The target is a cytoplasmic protein from Bacillus.

Target sequence: MKYDYKITKYEDVDSLKIELPKEIEIVATFLEDDIQGIPIKWWLQQIDEVLNNIKEYNEFQGNLCAVQVKKEENLLVDLYSNHDPNICKIETTELRDLIEIWGQVQKNV

Starting nanobody, numbered sequentially along its chain: QLQLVESGGGLVQAGGSMRLSCAASRNIIDYLMGWHRQAPGKQRELVAKIFGQFSFSADSVKGRFTISRDNTKNTVYLQMNSLKVEDTAVYYCAANHVDTLDTYWGQGTQVTVSS

Structure prediction before any mutation:
């Protein structure tokens, strides 16, 4: 993993939090708020279709963020907040790893 | 450098409609585009954002305002319906380049909603 992360809990004991480096803080918003209610497998598939050359790119929107998936690099755009940062880039394999980690941690709660 | 020029503002009665335009000096495909507004004595606030086919409108205007874009004209629009006196503000077009993260602002267009 290129990026350090920390899994903690909000004061409400049933909610998990992921702390990420400032340059990819939008990924924390995406994981916590946008991928709710849809199986982790579906999100991984959107990325894997590009990594496996089934598609050249993919794009989708969650509750708060738009995501553009390319083979090497993903773009995340925060469409909701009134403050910076509102755009980040993250390596596609690193985003995939964070999604998978997040899914595993939520299963263990 | 990206230049942004807003137009379409003016005086309108409450309940009316107005469309703002933001003309960009170059192609806007790689930009997060948005509308912000600032009423006298208030902080500037987000109105709406658009990137590609995805958009979001702030809760205060949701259902009344719609952001759209025409990439062939390098133009972003804000359609404002059911206008209220509290919508009175200077409206600014903004752009963020997705690669460089550079931010650009227009000079603004005044919208005045009278009761």
């Amino acid at each position: 993993m290129k990026y350090d992360y920390k899994i903690t809990k909000y004061e409400d004991v049933d909610s998990l939090k992921i702390e990420l480096p400032k340059e990819i803080e939008i990924v924390a918003t995406f994981l916590e708020d946008d991928i709710q209610g849809i199986p982790i497998k579906w999100w991984l598939q959107q990325i894997d279709e590009v990594l496996n050359n089934i598609k050249e790119y993919n794009e989708f929107q969650g509750n708060l963020c738009a995501v553009q998936v390319k083979k090497e690099e993903n773009l995340l755009v925060d469409l909701y907040s009134n403050h910076d940062p509102n755009i980040c880039k993250i390596e596609t394999t690193e985003l995939r790893d964070l999604i998978e980690i997040w899914g595993q941690v939520q299963k263990n709660v | 450098q990206l230049q942004l020029v807003e137009s379409g503002g003016g005086l309108v009665q409450a309940g009316g409609s107005m469309r703002l335009s933001c003309a960009a000096s170059r192609n806007i495909i790689d930009y997060l585009m948005g509308w912000h507004r600032q009423a006298p004595g208030k902080q500037r606030e987000l109105v709406a954002k658009i990137f590609g086919q995805f958009s979001f409108s702030a809760d205060s205007v949701k259902g009344r305002f719609t952001i759209s874009r025409d990439n062939t004209k390098n133009t972003v629009y804000l359609q404002m319906n059911s206008l209220k006196v509290e919508d009175t503000a200077v409206y600014y077009c903004a752009a963020n380049h997705v690669d460089t993260l550079d931010t650009y602002w227009g000079q603004g267009t005044q919208v005045t909603v009278s009761s």

All structures and binding outcomes here are a model's predictions, and none comes from an assay.

## Position 51: tyrosine

Q: What does tyrosine in place of the binder's Phe51, in CDR2, do?

A: Predicted affinity falls sharply. Phe51 rests against the target's Leu75 and Val77, whereas the variant has no reliable placement. The added hydroxyl may be hard to bury against these nonpolar side chains. The starting design remains the incumbent, the best so far.

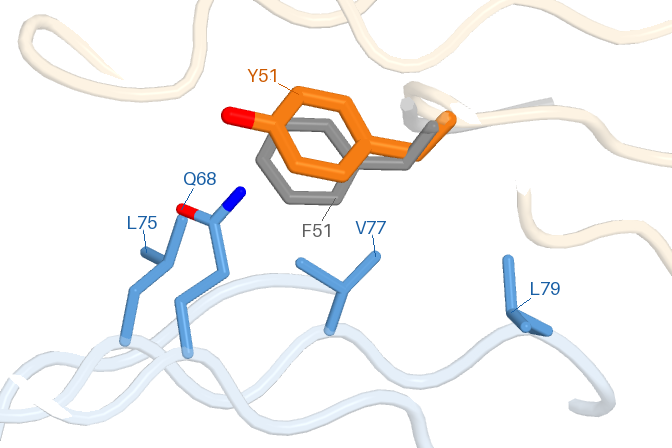
Tyrosine (orange) in place of Phe51 (gray), with the target's Gln68, Leu75, Val77 and Leu79 in blue. These views use one predicted model apiece and draw its polar contacts as dashes; some don't hold up in repeat predictions, and the text doesn't count them.

## Position 55: glycine

Q: How does the binder fare with glycine in place of Ser55, in CDR2?

A: It is less likely to bind, by the model. Ser55 only grazes the target's Gln61 and Leu79, yet the variant cannot be placed with confidence. The contacts do not explain this, though glycine may loosen the backbone.

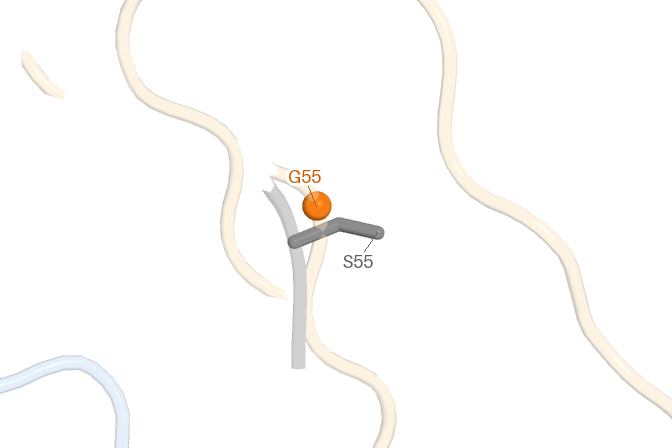
Glycine in place of Ser55, with no target residue near enough to draw.

## Position 55: isoleucine

Q: And with isoleucine in place of Ser55?

A: The modelled interface deteriorates. The binding geometry is again uncertain, and serine's faint contacts offer no clear reason. Ser55 stays.

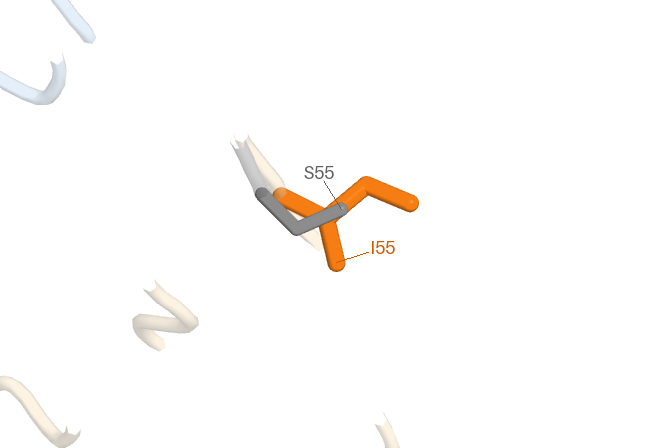
Isoleucine in place of Ser55, with no target residue in drawing range.

## Position 96: glutamine

Q: What follows from glutamine in place of the binder's Asn96, in CDR3?

A: Predicted affinity rises. Asn96 hardly reaches the target's Asn86 and Ile87, while glutamine lies against Ile87 and hydrogen-bonds to the target's Asp84. Its extra methylene probably supplies the reach. Although the binder's Leu32 loses contact with Asn86, this variant becomes the incumbent.

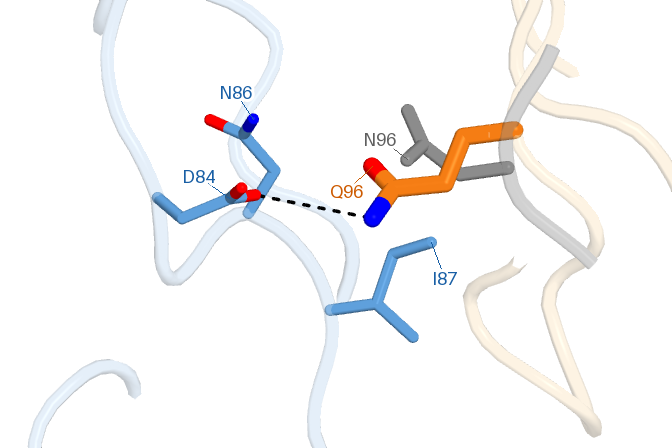
Glutamine in place of Asn96, beside the target's Asp84, Asn86 and Ile87.

## Position 49: valine

Q: What is the effect of valine in place of the binder's Lys49, in CDR2?

A: The mutation is computed to be strongly unfavorable. In the incumbent, Lys49 hydrogen-bonds to the target's Asn86 and to its backbone at Asp78 and Ser81, while leaning on Leu79. A short, nonpolar side chain cannot supply those bonds, which may be why no dependable complex emerges.

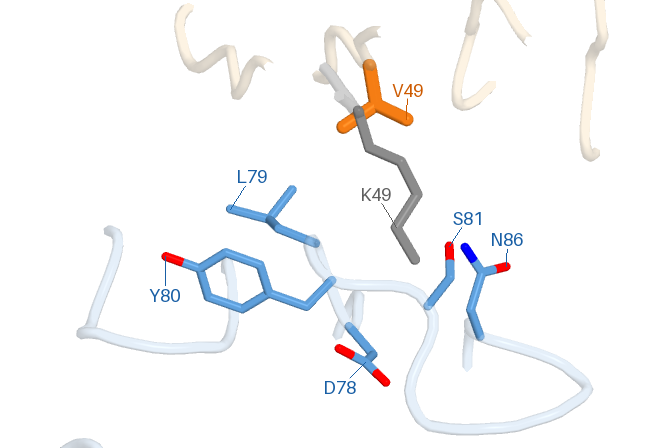
Valine in place of Lys49, with the target's Asp78, Leu79, Ser81 and Asn86.

## Position 54: tyrosine

Q: What happens with tyrosine in place of the binder's Phe54, in CDR2?

A: Predicted affinity falls. Both rings sit against the target's Glu59, Phe60, Gln61 and Ala66, and tyrosine adds hydrogen bonds to the backbone of Glu59 and Phe60. These may not repay the cost of stripping water from the hydroxyl, so added bonds alone are a poor guide.

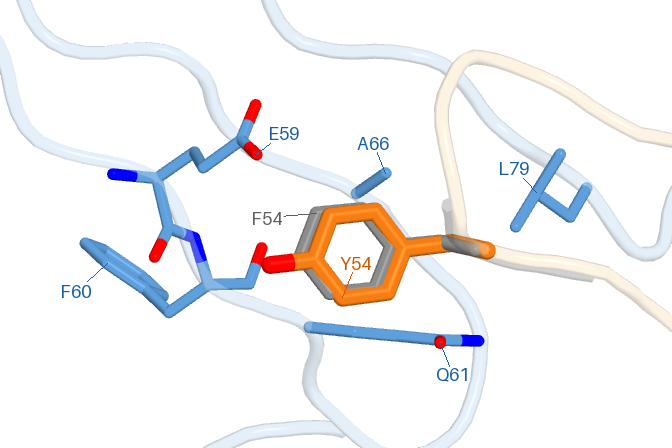
Tyrosine in place of Phe54, with the target's Glu59, Phe60, Gln61 and Ala66.

## Position 49: threonine

Q: How does the binder respond to threonine in place of Lys49?

A: The modelled interface deteriorates greatly. Lysine's network gives way to a hydrogen bond with the backbone of the target's Leu79. The binder's Gln96 gains contact with the target's Pro85 and a bond to the Asn86 backbone, without making up the loss. Threonine is polar but probably too short to stand in for lysine.

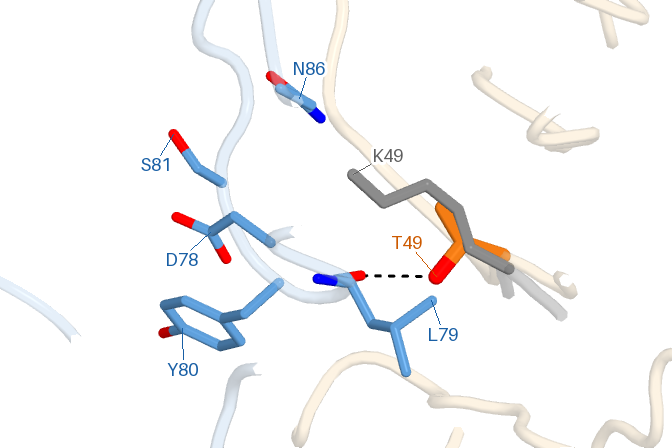
Threonine in place of Lys49, near the target's Asp78, Leu79, Ser81 and Asn86.

## Position 99: tryptophan

Q: What comes of tryptophan in place of the binder's Asp99, in CDR3?

A: By the model, binding becomes far less likely. Asp99 forms a salt bridge with the target's Lys89, and the variant finds no convincing fit. Lost charge and added bulk could both contribute.

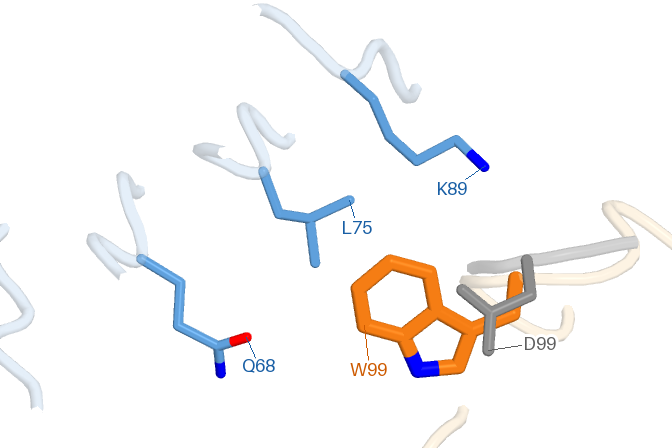
Tryptophan in place of Asp99, with the target's Gln68, Leu75 and Lys89.

## Position 96: lysine

Q: What does lysine in place of the incumbent's Gln96 do?

A: It is computed to be unfavorable. Lysine keeps contact with the target's Ile87, turns the hydrogen bond with Asp84 into a salt bridge and bonds to Asn86. However, the binder's Lys49 loses its own bond to Asn86, suggesting that the lysines compete for that partner. Gln96 stays.

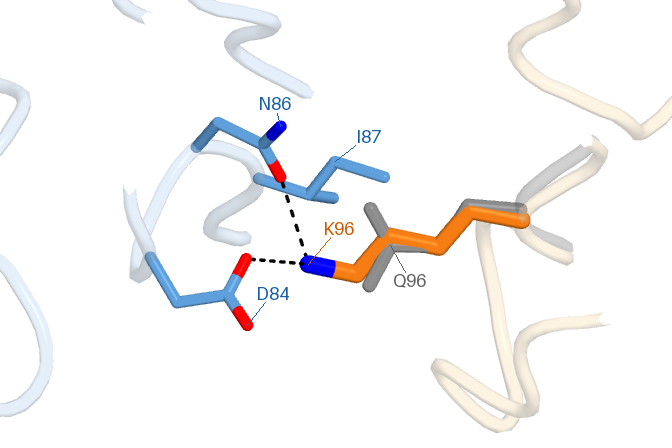
Lysine in place of Gln96, beside the target's Asp84, Asn86 and Ile87.

## Position 99: glycine

Q: What if the binder has glycine in place of Asp99?

A: Predicted affinity falls. The salt bridge to the target's Lys89 is reduced to a glancing contact. Glycine removes the charge without adding bulk, so the charge pair itself appears to matter, and tryptophan's larger loss may reflect crowding as well.

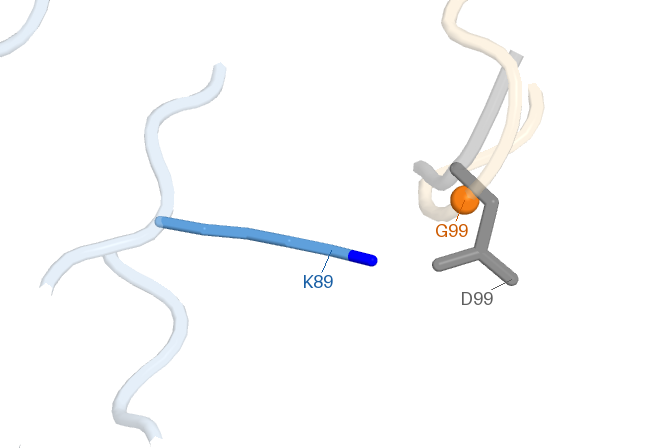
Glycine in place of Asp99, with the target's Lys89.

## Position 49: phenylalanine

Q: How does phenylalanine in place of the binder's Lys49 compare with the incumbent?

A: The variant is much less likely to bind, by the model, which cannot settle on a placement. The ring offers size but none of lysine's hydrogen bonds. Together with valine and threonine, it points to a need for both reach and a charged, hydrogen-donating tip.

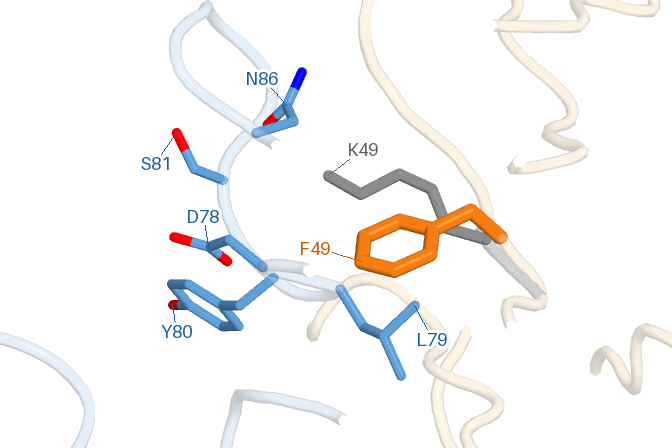
Phenylalanine in place of Lys49, laid onto the incumbent's pose, with the target's Asp78, Leu79, Ser81 and Asn86.

## Position 53: arginine

Q: What results from arginine in place of the binder's Gln53, in CDR2?

A: The modelled interface improves. Glutamine hydrogen-bonds to the target's Glu59, whereas arginine lies along that residue and forms a salt bridge with it. A long, positive side chain seems to suit this acidic spot. Arg53 joins Gln96 in the incumbent.

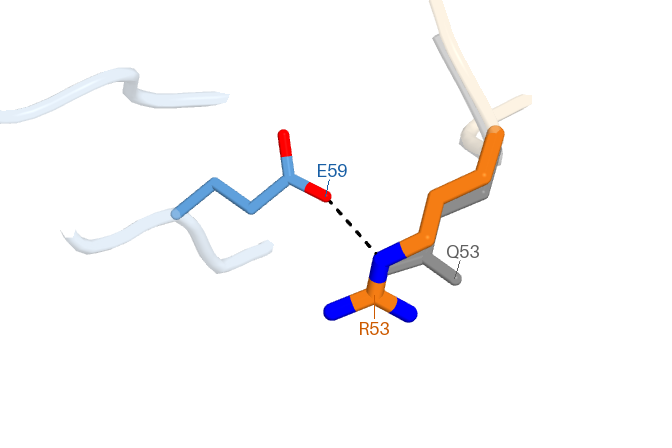
Arginine in place of Gln53, with the target's Glu59.

## Position 56: asparagine

Q: What happens with asparagine in place of the binder's Phe56, in CDR2?

A: Predicted affinity rises. Phe56 rests on the target's Leu79 and Tyr80. Asparagine gives up Tyr80 but keeps Leu79 and hydrogen-bonds to its backbone. The binder's framework Asp59 now bonds to Tyr80, and its Leu32 regains the target's Asn86. Removing the ring may let these partners approach. Asn56 is carried forward.

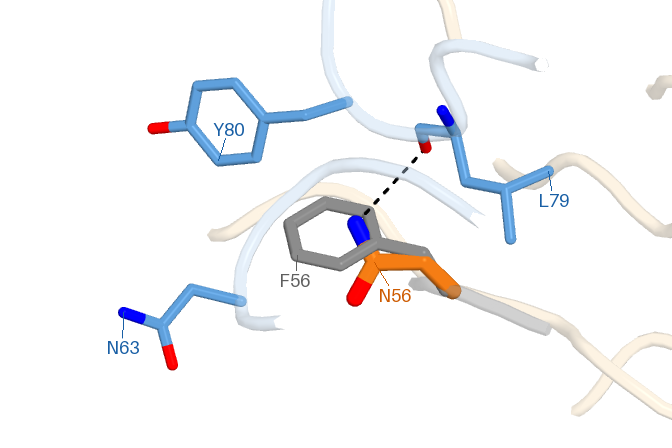
Asparagine in place of Phe56, near the target's Asn63, Leu79 and Tyr80.

## Position 54: leucine

Q: What is the effect of leucine in place of the binder's Phe54?

A: The modelled interface deteriorates sharply. Leucine retains the target's Gln61 and Ala66 but loses Glu59 and Phe60. The binder's Arg53 and Leu32 also stop packing against the target's Glu59 and Asn86, respectively. Given the tyrosine result, this site seems to prefer a broad ring without a polar tip.

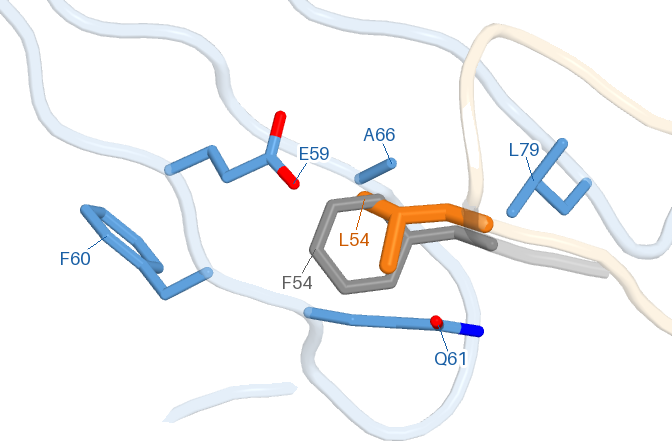
Leucine in place of Phe54, with the target's Glu59, Phe60, Gln61 and Ala66.

## Position 96: glutamate

Q: How does the binder fare with glutamate in place of Gln96?

A: Predicted affinity is about level. In the current incumbent, Gln96 touches the target's Ile87 but no longer bonds to Asp84. Glutamate keeps Ile87, lies against the target's Asn86 and hydrogen-bonds to its side chain and backbone. Meanwhile, the binder's Leu101 gains the target's Pro85, and its Leu46 loses packing with the target's Asn82. Gains and losses may cancel, and Gln96 stays.

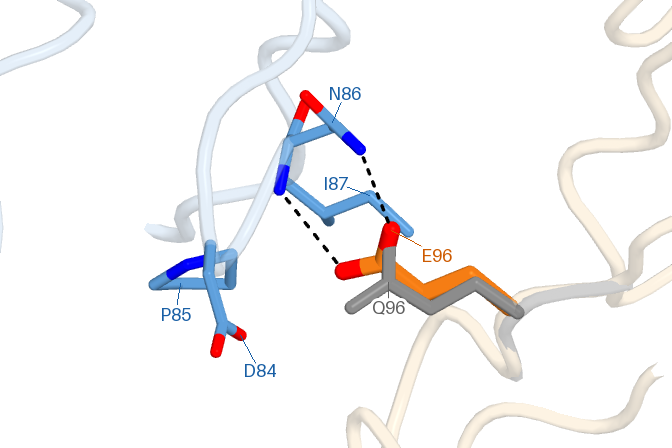
Glutamate in place of Gln96, beside the target's Asp84, Pro85, Asn86 and Ile87.

## Position 97: methionine

Q: What does methionine in place of the binder's His97, in CDR3, do?

A: The mutation is computed to be unfavorable. Either residue merely brushes the target's Ile87, so the contacts leave the result unexplained. His97 stays.

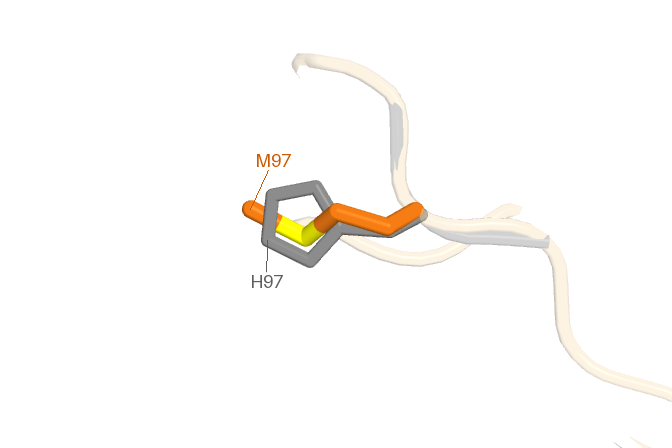
Methionine in place of His97, with no target residue close enough to show.

## Position 55: threonine

Q: What follows from threonine in place of the binder's Ser55?

A: The variant is about as likely to bind, by the model. Where serine has only faint contacts, threonine's backbone hydrogen-bonds to the target's Gln61. The binder's Gln96 regains its bond to the target's Asp84, while its Leu32 loses the target's Asn86. Unlike glycine and isoleucine, threonine retains a hydroxyl, which may explain why it is tolerated. The incumbent is unchanged.

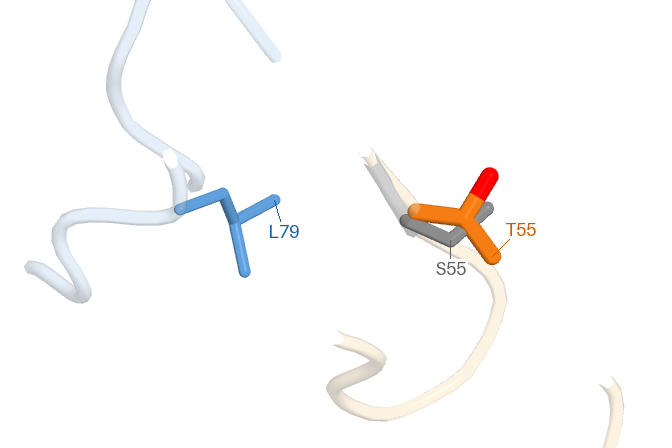
Threonine in place of Ser55, with the target's Leu79.

## The resulting design

The best design in the series has arginine in place of Gln53, asparagine in place of Phe56 and glutamine in place of Asn96. Its predicted affinity is far above the starting design's, and its interface is modelled with confidence.

Final sequence: QLQLVESGGGLVQAGGSMRLSCAASRNIIDYLMGWHRQAPGKQRELVAKIFGRFSNSADSVKGRFTISRDNTKNTVYLQMNSLKVEDTAVYYCAAQHVDTLDTYWGQGTQVTVSS

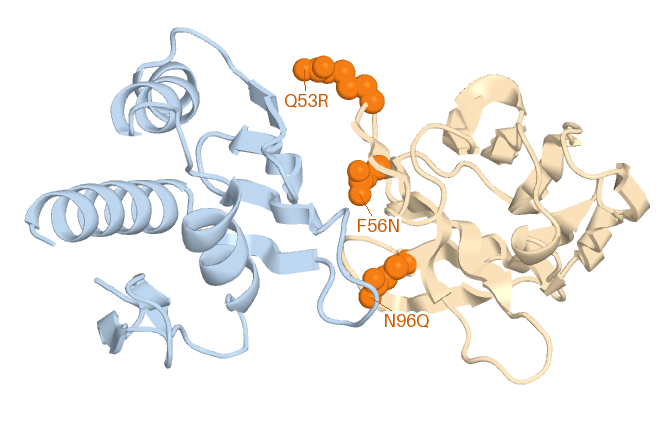
The whole final complex, with the target pale blue, the binder pale orange and the mutated side chains Arg53, Asn56 and Gln96 as orange spheres.

## What this target wants

The predictions favor a binder anchored by Lys49, Phe51 and Phe54. Lysine reaches the target's backbone at Asp78 and Ser81, Phe51 covers the target's Leu75 and Val77, and Phe54 spans its Glu59 to Gln61 and Ala66. They also favor complementary charges: a positive Arg53 for the target's Glu59 and a negative Asp99 for its Lys89.

Elsewhere on the binder, the model prefers a compact amide at 56, glutamine or glutamate at 96, serine or threonine at 55, and histidine over methionine at 97. The binder's Leu32, Val98 and Leu101 surround the target's Ile87, while framework Leu46 and Asp59 engage the target's Asn82 and Tyr80, though no variant tests these binder positions.

The predictions argue against replacing Lys49 with a short or nonpolar residue, adding a hydroxyl to either anchoring ring, shrinking Phe54, removing the charge at 99, or putting lysine at 96.